The site on this DUF7716 domain-containing protein poses a problem of desolvation. Its aspartates and glutamates interact favorably with water, and they lie among tyrosines and methionines. Any binder that covers this mixed surface has to compensate for the water it displaces from the polar groups.

Target sequence: MISRKQQVKIKCYIKLSDLLLAIKNRDFDQGSFFCLYSKGSMEPLESNSIYFLDEYPQEGAEGEDVFPSDVIKNDLELCYYGEQFIDVINNVISQINEPQVSAFVEALNYYMDNDDFLDIR

Starting design, a helical minibinder of 63 residues: SRRARLLRALKAAYEAARARIREELRRRYGSSPSREFRRAFLKGALSPLHRAYRRAQRIILSL

A model of the two together, with the target as the first chain:
Amino acid sequence: MISRKQQVKIKCYIKLSDLLLAIKNRDFDQGSFFCLYSKGSMEPLESNSIYFLDEYPQEGAEGEDVFPSDVIKNDLELCYYGEQFIDVINNVISQINEPQVSAFVEALNYYMDNDDFLDIR
Amino acid sequence: SRRARLLRALKAAYEAARARIREELRRRYGSSPSREFRRAFLKGALSPLHRAYRRAQRIILSL
């Protein structure tokens, strides 16, 4: 079986490890213009779990979040704003030469739990 | 460019506001509430801040 690079686009489901490798390898054209969604936004992120990529929520008339239609239809919850997701990835890259997927996942969960970047040695 | 400088200033202000929320979590609840509690607190406190940040960001990008 030939393994292919996954072409990463919004409005699609993706395994977290595939997304992280795409970003690390600069094979991700969306930059920070995405959000990560799942059914269990309070659960830790896991490298083998599947997440939905979609747009940022828009602001409604009363200042509320208006989530993308696919997010609403599939009863998904916001896990990460793309800008923060990318900031965490870049922070890990600044600390470790050639980080493994597990380093990114640990840092992403640390940031969600602490609103701070993980120091790695 | 002026736009780039405004975006950097906005991000710095946003990060400072986030730091204040992080400090409030520590001050209010001490050193180690559960992981789930910290995540819920931060998500609830940061959501309106992030909406304001995004609104300002869109204004700057439209200049």
């Amino acid at each position: 079986m030939i393994s292919r690079k996954q072409q990463v686009k919004i409005k699609c489901y993706i395994k977290l490890s595939d997304l992280l490798l795409a970003i690390k390898n600069r094979d991700f054209d969306q930059g920070s213009f995405f959000c990560l969604y799942s059914k269990g936004s309070m659960e830790p992120l896991e490298s083998n779990s599947i997440y939905f990529l979609d747009e940022y929520p828009q602001e409604g008339a009363e200042g509320e979040d208006v989530f993308p239609s696919d997010v609403i239809k599939n009863d998904l919850e916001l896990c990460y704003y793309g800008e923060q997701f990318i900031d965490v990835i870049n922070n890990v890259i600044s600390q470790i030469n050639e980080p493994q997927v597990s380093a990114f996942v640990e840092a992403l969960n640390y940031y969600m739990d602490n609103d701070d970047f993980l120091d790695i040695r | 460019s002026r736009r780039a400088r405004l975006l950097r200033a906005l991000k710095a202000a946003y990060e400072a506001a986030r730091a204040r929320i992080r400090e409030e979590l520590r001050r209010r609840y001490g050193s180690s509430p559960s992981r789930e509690f910290r995540r819920a607190f931060l998500k609830g406190a940061l959501s309106p801040l992030h909406r304001a940040y995004r609104r300002a960001q869109r204004i700057i990008l439209s200049l």

All structures and binding effects described here come from computation, and none has been measured. Each design is made from, and compared with, the best one so far, called the parent. Mutations always refer to the binder. The first parent is the starting design, which cannot be placed on the target with confidence.

The predicted verdict on L42M+H50G is neutral. Both mutations lie in the binder's second helix, where one exchanges hydrophobic side chains and the other removes an imidazole ring. Neither this design nor the parent has a reliable pose, so contacts cannot be compared, and the parent stays.

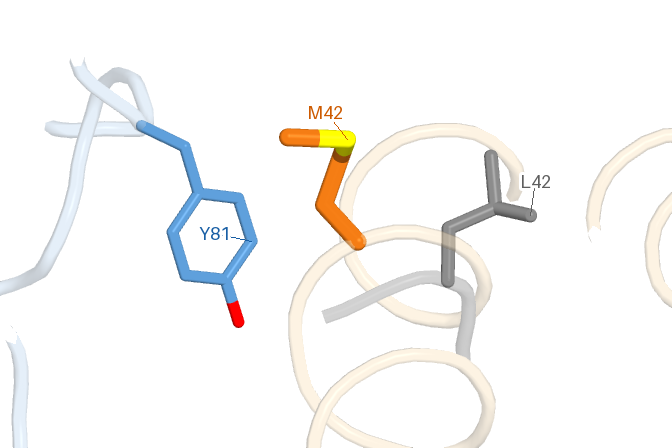
L42M near target Y81, with the old binder laid onto the new pose; close-ups show the old side chain in gray, the new in orange and target residues in blue. Each close-up shows one of several predicted models, with close polar atoms joined by dashes; only those that persist from model to model count as bonds in the text.

Carrying R18N, the binder is predicted to interact with the target more weakly than the parent does. A long cationic side chain in the first helix becomes a short neutral amide. Losing positive charge may reduce attraction to an acidic site, but the placement is too uncertain to identify a lost contact.

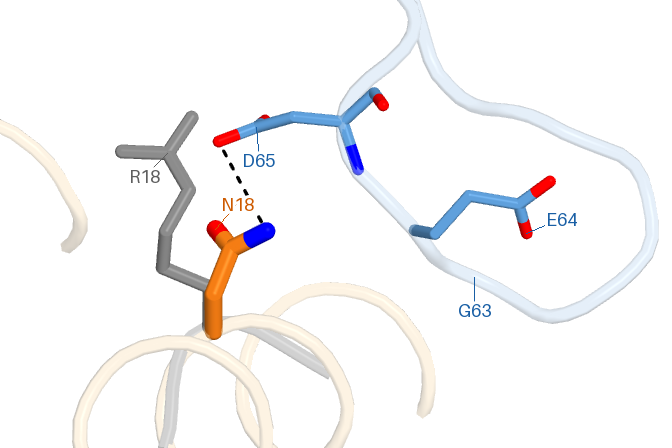
R18N with target G63, E64 and D65, the old binder laid onto the new pose.

Variant R2E+R58K behaves in the model as a binder roughly equivalent to the parent. R2E reverses a charge at the start of the first helix, while R58K preserves one near the end of the second. The binding mode remains undefined, and neither mutation is kept.

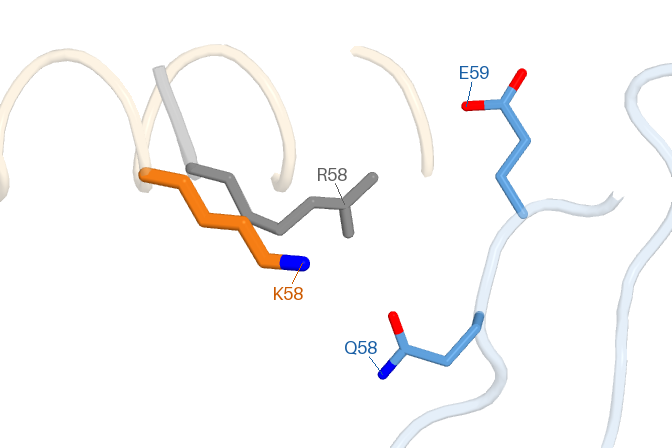
R58K with target Q58 and E59.

For L46F, the computed verdict is a loss. This second-helix position stays hydrophobic but acquires a larger, flatter side chain. The ring may fit less well than leucine, although no dependable pose is available to confirm it.

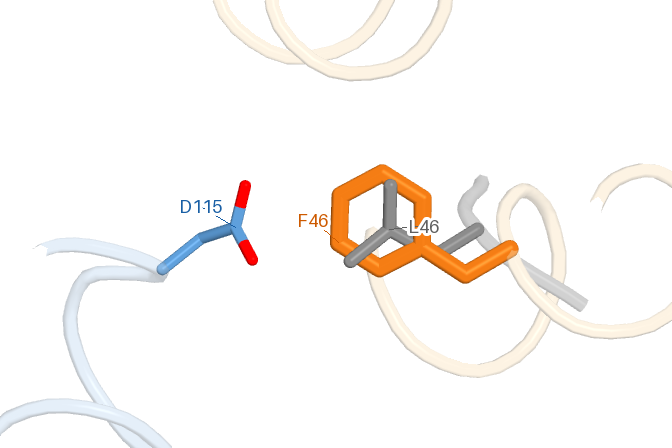
L46F with target D115.

With K43Y+R54I, the modelled interaction about matches that of the parent. Two positive charges on the second helix give way to an aromatic and a branched aliphatic side chain. The added nonpolar surface does not settle the binder into a defined position, and the parent is unchanged.

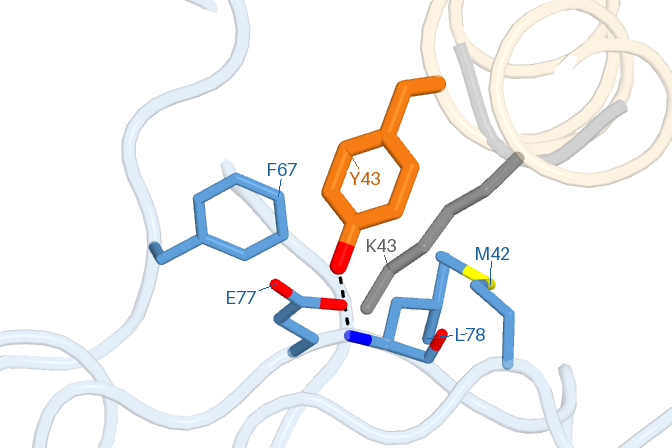
K43Y with target M42, F67, E77 and L78, the old binder laid onto the new pose.

Variant Y14P+A40N is predicted to be a poorer binder. Proline removes a backbone hydrogen-bond donor from the first helix, and asparagine is a weaker helix former than the alanine it replaces in the second. Either could destabilize the fold, but there are no trustworthy contacts to explain the result.

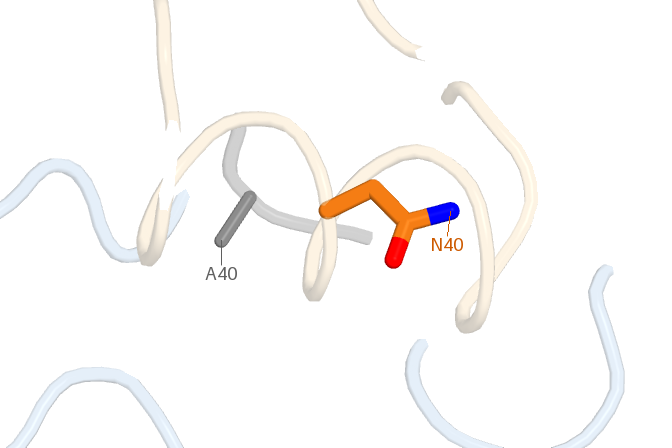
A40N, with the old binder laid onto the new pose and no target residue close enough to be drawn.

The predicted verdict on L42K is a gain, and this design becomes the parent. The complex now has a credible geometry, in which binder K42, on the second helix, lies against target C79 and donates a hydrogen bond to its backbone. Lysine retains an aliphatic stem for packing and adds a terminal ammonium group suited to an exposed carbonyl. Neither leucine nor the methionine tried earlier alongside H50G has such a donor, which suggests that the polar tip helps to locate the binder.

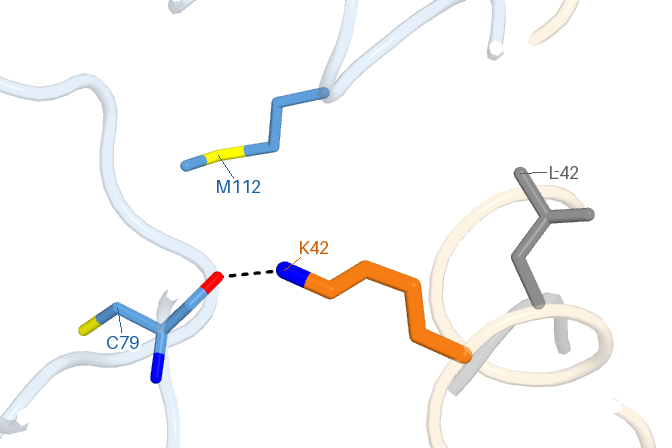
L42K with target C79 and M112, the old binder laid onto the new pose.

Carrying H50G, the binder forms a weaker computed interaction than the parent. Binder H50, in the second helix, rests against target Y56 and Y81, and with glycine in its place the pose becomes uncertain again. Glycine removes the ring and probably loosens the helix as well. The same mutation showed no net cost when paired with L42M, perhaps because the starting design had no settled interface to lose.

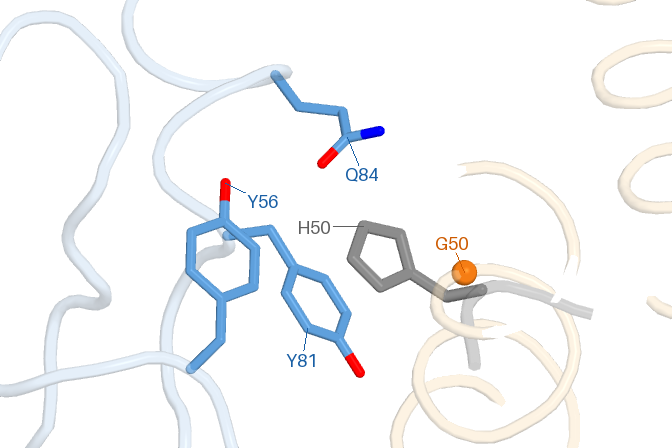
H50G with target Y56, Y81 and Q84.

Variant R35T+S47M behaves in the model as a compromised binder. In the parent's second helix, R35 only grazes target M42 and E43, whereas S47 donates a hydrogen bond to target D65. The variant cannot be placed reliably. Methionine is bulkier than serine and cannot make that bond, so it is a plausible cause, but R35T also removes a positive charge and the two effects are not separated.

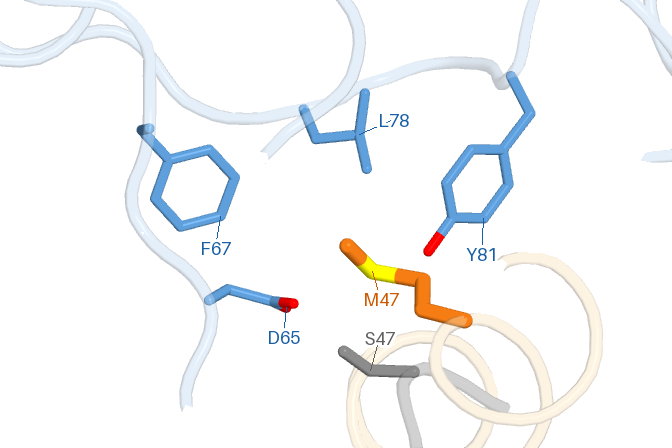
S47M with target D65, F67, L78 and Y81.

For F37L, the prediction is a loss. Binder F37, early in the second helix, makes only marginal contact with target D113, yet the leucine variant has no well-defined pose. So small a contact does not explain the result. The ring may instead support the binder's own fold.

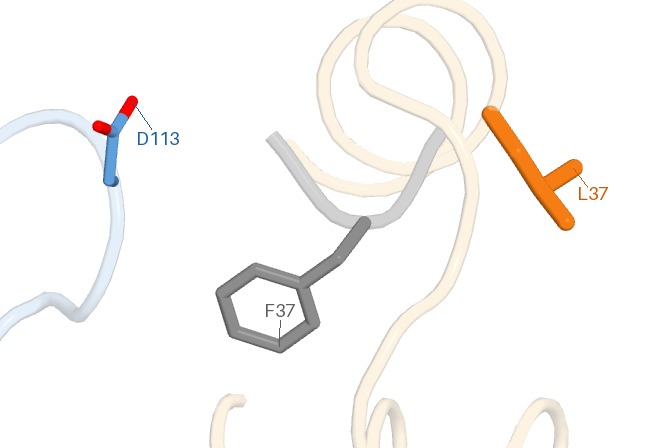
F37L with target D113, the variant laid onto the parent's pose.

With R38M+R54G, the interaction is expected to be weaker than that of the parent. Both arginines project from the second helix. Binder R38 forms a salt bridge with target D113, hydrogen-bonds to the backbone of target M42 and lies against M42, M112 and D113, while binder R54 leans on target Y56. Methionine cannot reproduce the polar contacts, glycine has no side chain to pack, and the placement becomes unreliable. Either mutation could account for the decline.

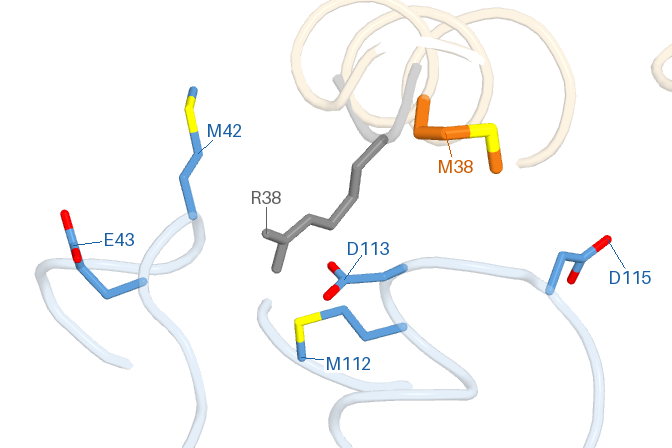
R38M with target M42, E43, M112, D113 and D115.

Variant P33V+R55K behaves as an improved binder in the prediction, and both mutations pass into the new parent. Binder P33, in the loop between the helices, touches target D113, whereas V33 has no persistent target contact. In the second helix, K55 keeps the salt bridge that R55 makes with target E59.

The new contacts appear elsewhere. Binder E15 gains a hydrogen bond to target Y111, and binder R22 moves its hydrogen bonding from the backbone of target D115 to that of M112 and D113. Binder R26 loses its bond to the backbone of target N114, and binder F41 loses its packing against target D115. Replacing the rigid proline may let the helices settle differently, but neither mutation is tested alone.

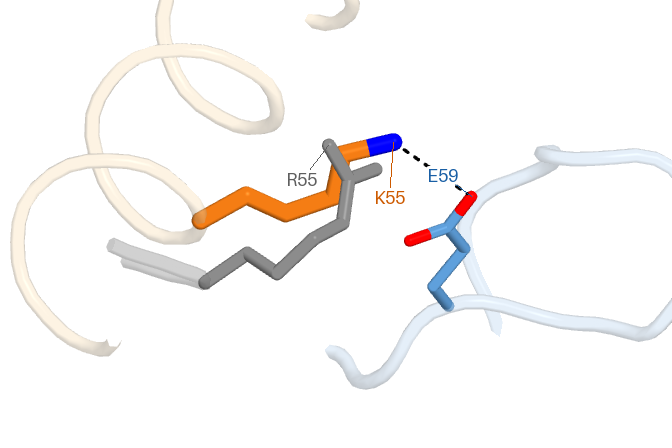
R55K with target E59.

The computed verdict on E15K is a large loss. Binder E15, in the first helix, hydrogen-bonds to target Y111 but also sits near the like charge of target D87, so reversing its charge might seem helpful. The lysine variant instead has no reliable pose. Lysine cannot accept a hydrogen bond from the tyrosine hydroxyl, and it may repel nearby K11 and R18 on the same binder helix, although these explanations remain inferences.

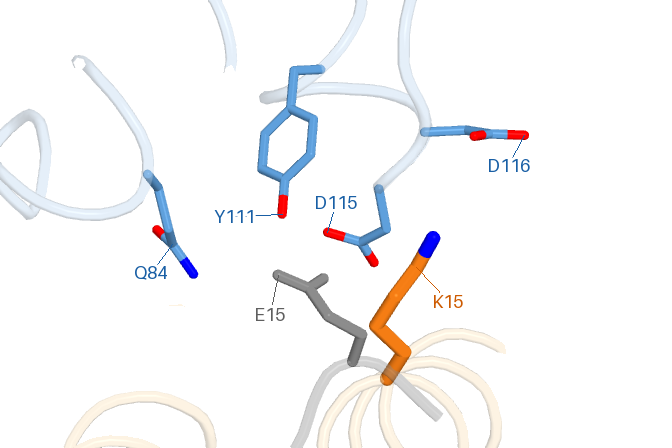
E15K with target Q84, Y111, D115 and D116.

Carrying F41Y+K55R, the binder forms a far stronger predicted interaction than the parent, and this design replaces it. Both positions lie in the second helix. Where F41 only brushes target D115, Y41 packs against it and forms a hydrogen bond, a natural role for a phenolic hydroxyl beside a carboxylate. K55R restores the original arginine and retains the salt bridge to target E59.

Elsewhere, binder K43 gains a hydrogen bond to target S41, and binder R18 stops packing against target Y111. Binder E15 loses both its bond to Y111 and its unfavorable proximity to target D87, so that bond is evidently dispensable here. The new hydroxyl offers the most visible explanation for the gain, but its share cannot be separated from that of the arginine.

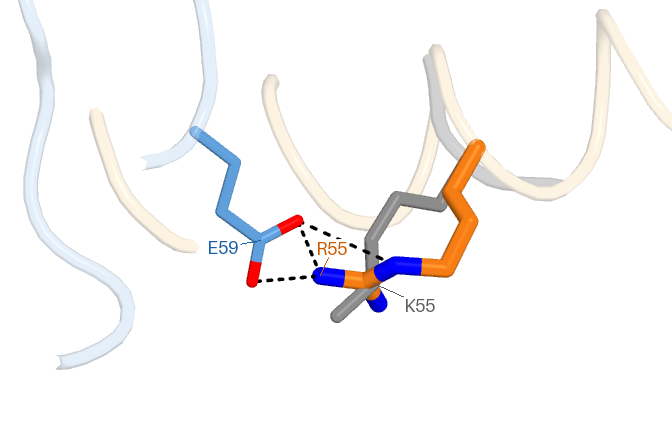
K55R with target E59.

Variant G44E is modelled as a weaker binder. Neither glycine nor glutamate at this second-helix position makes a lasting contact with the target, so the effect appears to be indirect. Binder Y41 no longer packs against target D115, binder K43 loses its bond to target S41, and binder E15 again approaches target D87. New packing of binder R39 on target M42 and binder R51 on target G63 does not compensate. The extra negative charge may shift the binder on this acidic surface.

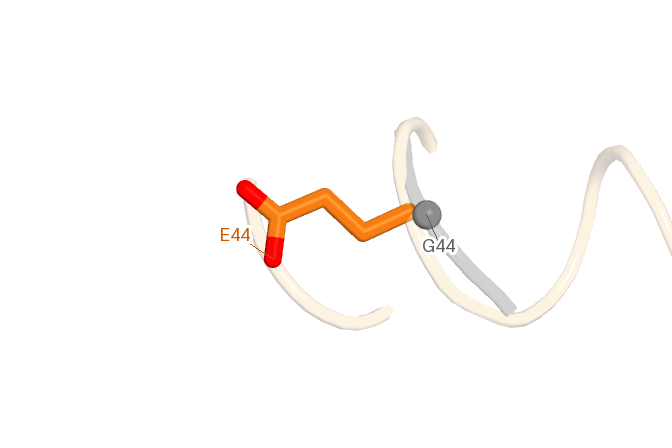
G44E, with no target residue close enough to be drawn.

For Y14E+Y53R, the predicted verdict is a large loss. Binder Y14, in the first helix, has only slight contact with target Y81 and Q84, while binder Y53, in the second, lies against target E83 and hydrogen-bonds to it. Arginine could in principle pair with E83, but the variant cannot be positioned with confidence. Removing two rings may disturb packing, and E14 adds a negative charge near an acidic target helix. The contribution of each mutation is unresolved.

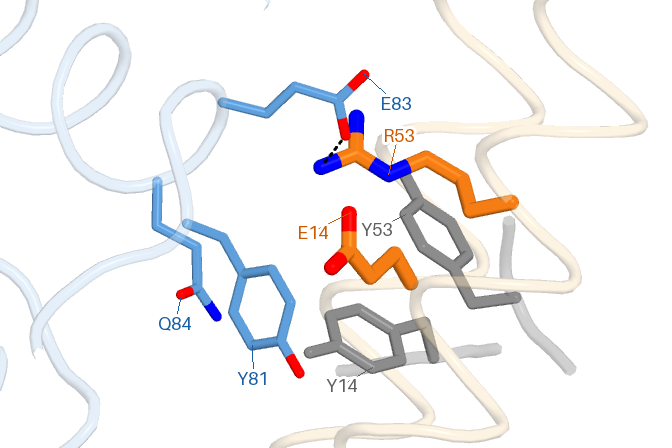
Y53R and Y14E with target Y81, E83 and Q84.

The best design overall is the one produced by F41Y+K55R. It differs from the start by P33V+F41Y+L42K, since position 55 has returned to arginine. It is predicted to bind far better than the starting design, and its interface is modelled with confidence.

Final sequence: SRRARLLRALKAAYEAARARIREELRRRYGSSVSREFRRAYKKGALSPLHRAYRRAQRIILSL

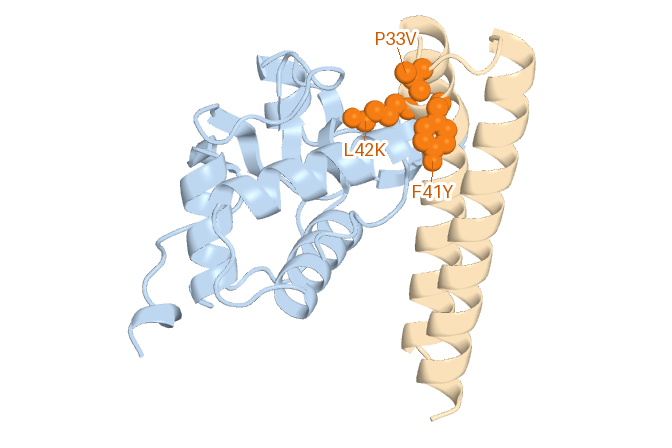
The final complex, with the target in pale blue, the binder in pale orange and the side chains that differ from the start as orange spheres.

The predictions favor a binder that meets this target's carboxylates with long cationic side chains. In the first helix, K11 pairs with target E83 and D87, and R18 and R22 with target D115. In the second, K43 pairs with target E77, R51 with D65 and R55 with E59. Well-placed hydrogen-bond donors complement these charges. The clearest is lysine at binder position 42, which reaches the backbone of target S41 and C79 and is the only mutation predicted to help on its own. The favored design also has Y41 bonding to target D115, S47 to D65, and Y53 and Q57 to E83. Packing comes from binder L46, H50 and R54 against the target tyrosines Y56 and Y81, and from binder R38, K42 and K43 around target M42.

The predictions disfavor glycine at binder position 50, asparagine at 18, phenylalanine at 46 and glutamate at 44, as well as the paired changes that remove S47, R38 or Y53 or put proline in the first helix. Positive charge is not favored everywhere, and sparse contact does not make a position free to change: binder E15 and F37 contribute little directly to the final interface, yet E15K and F37L both reduce predicted binding.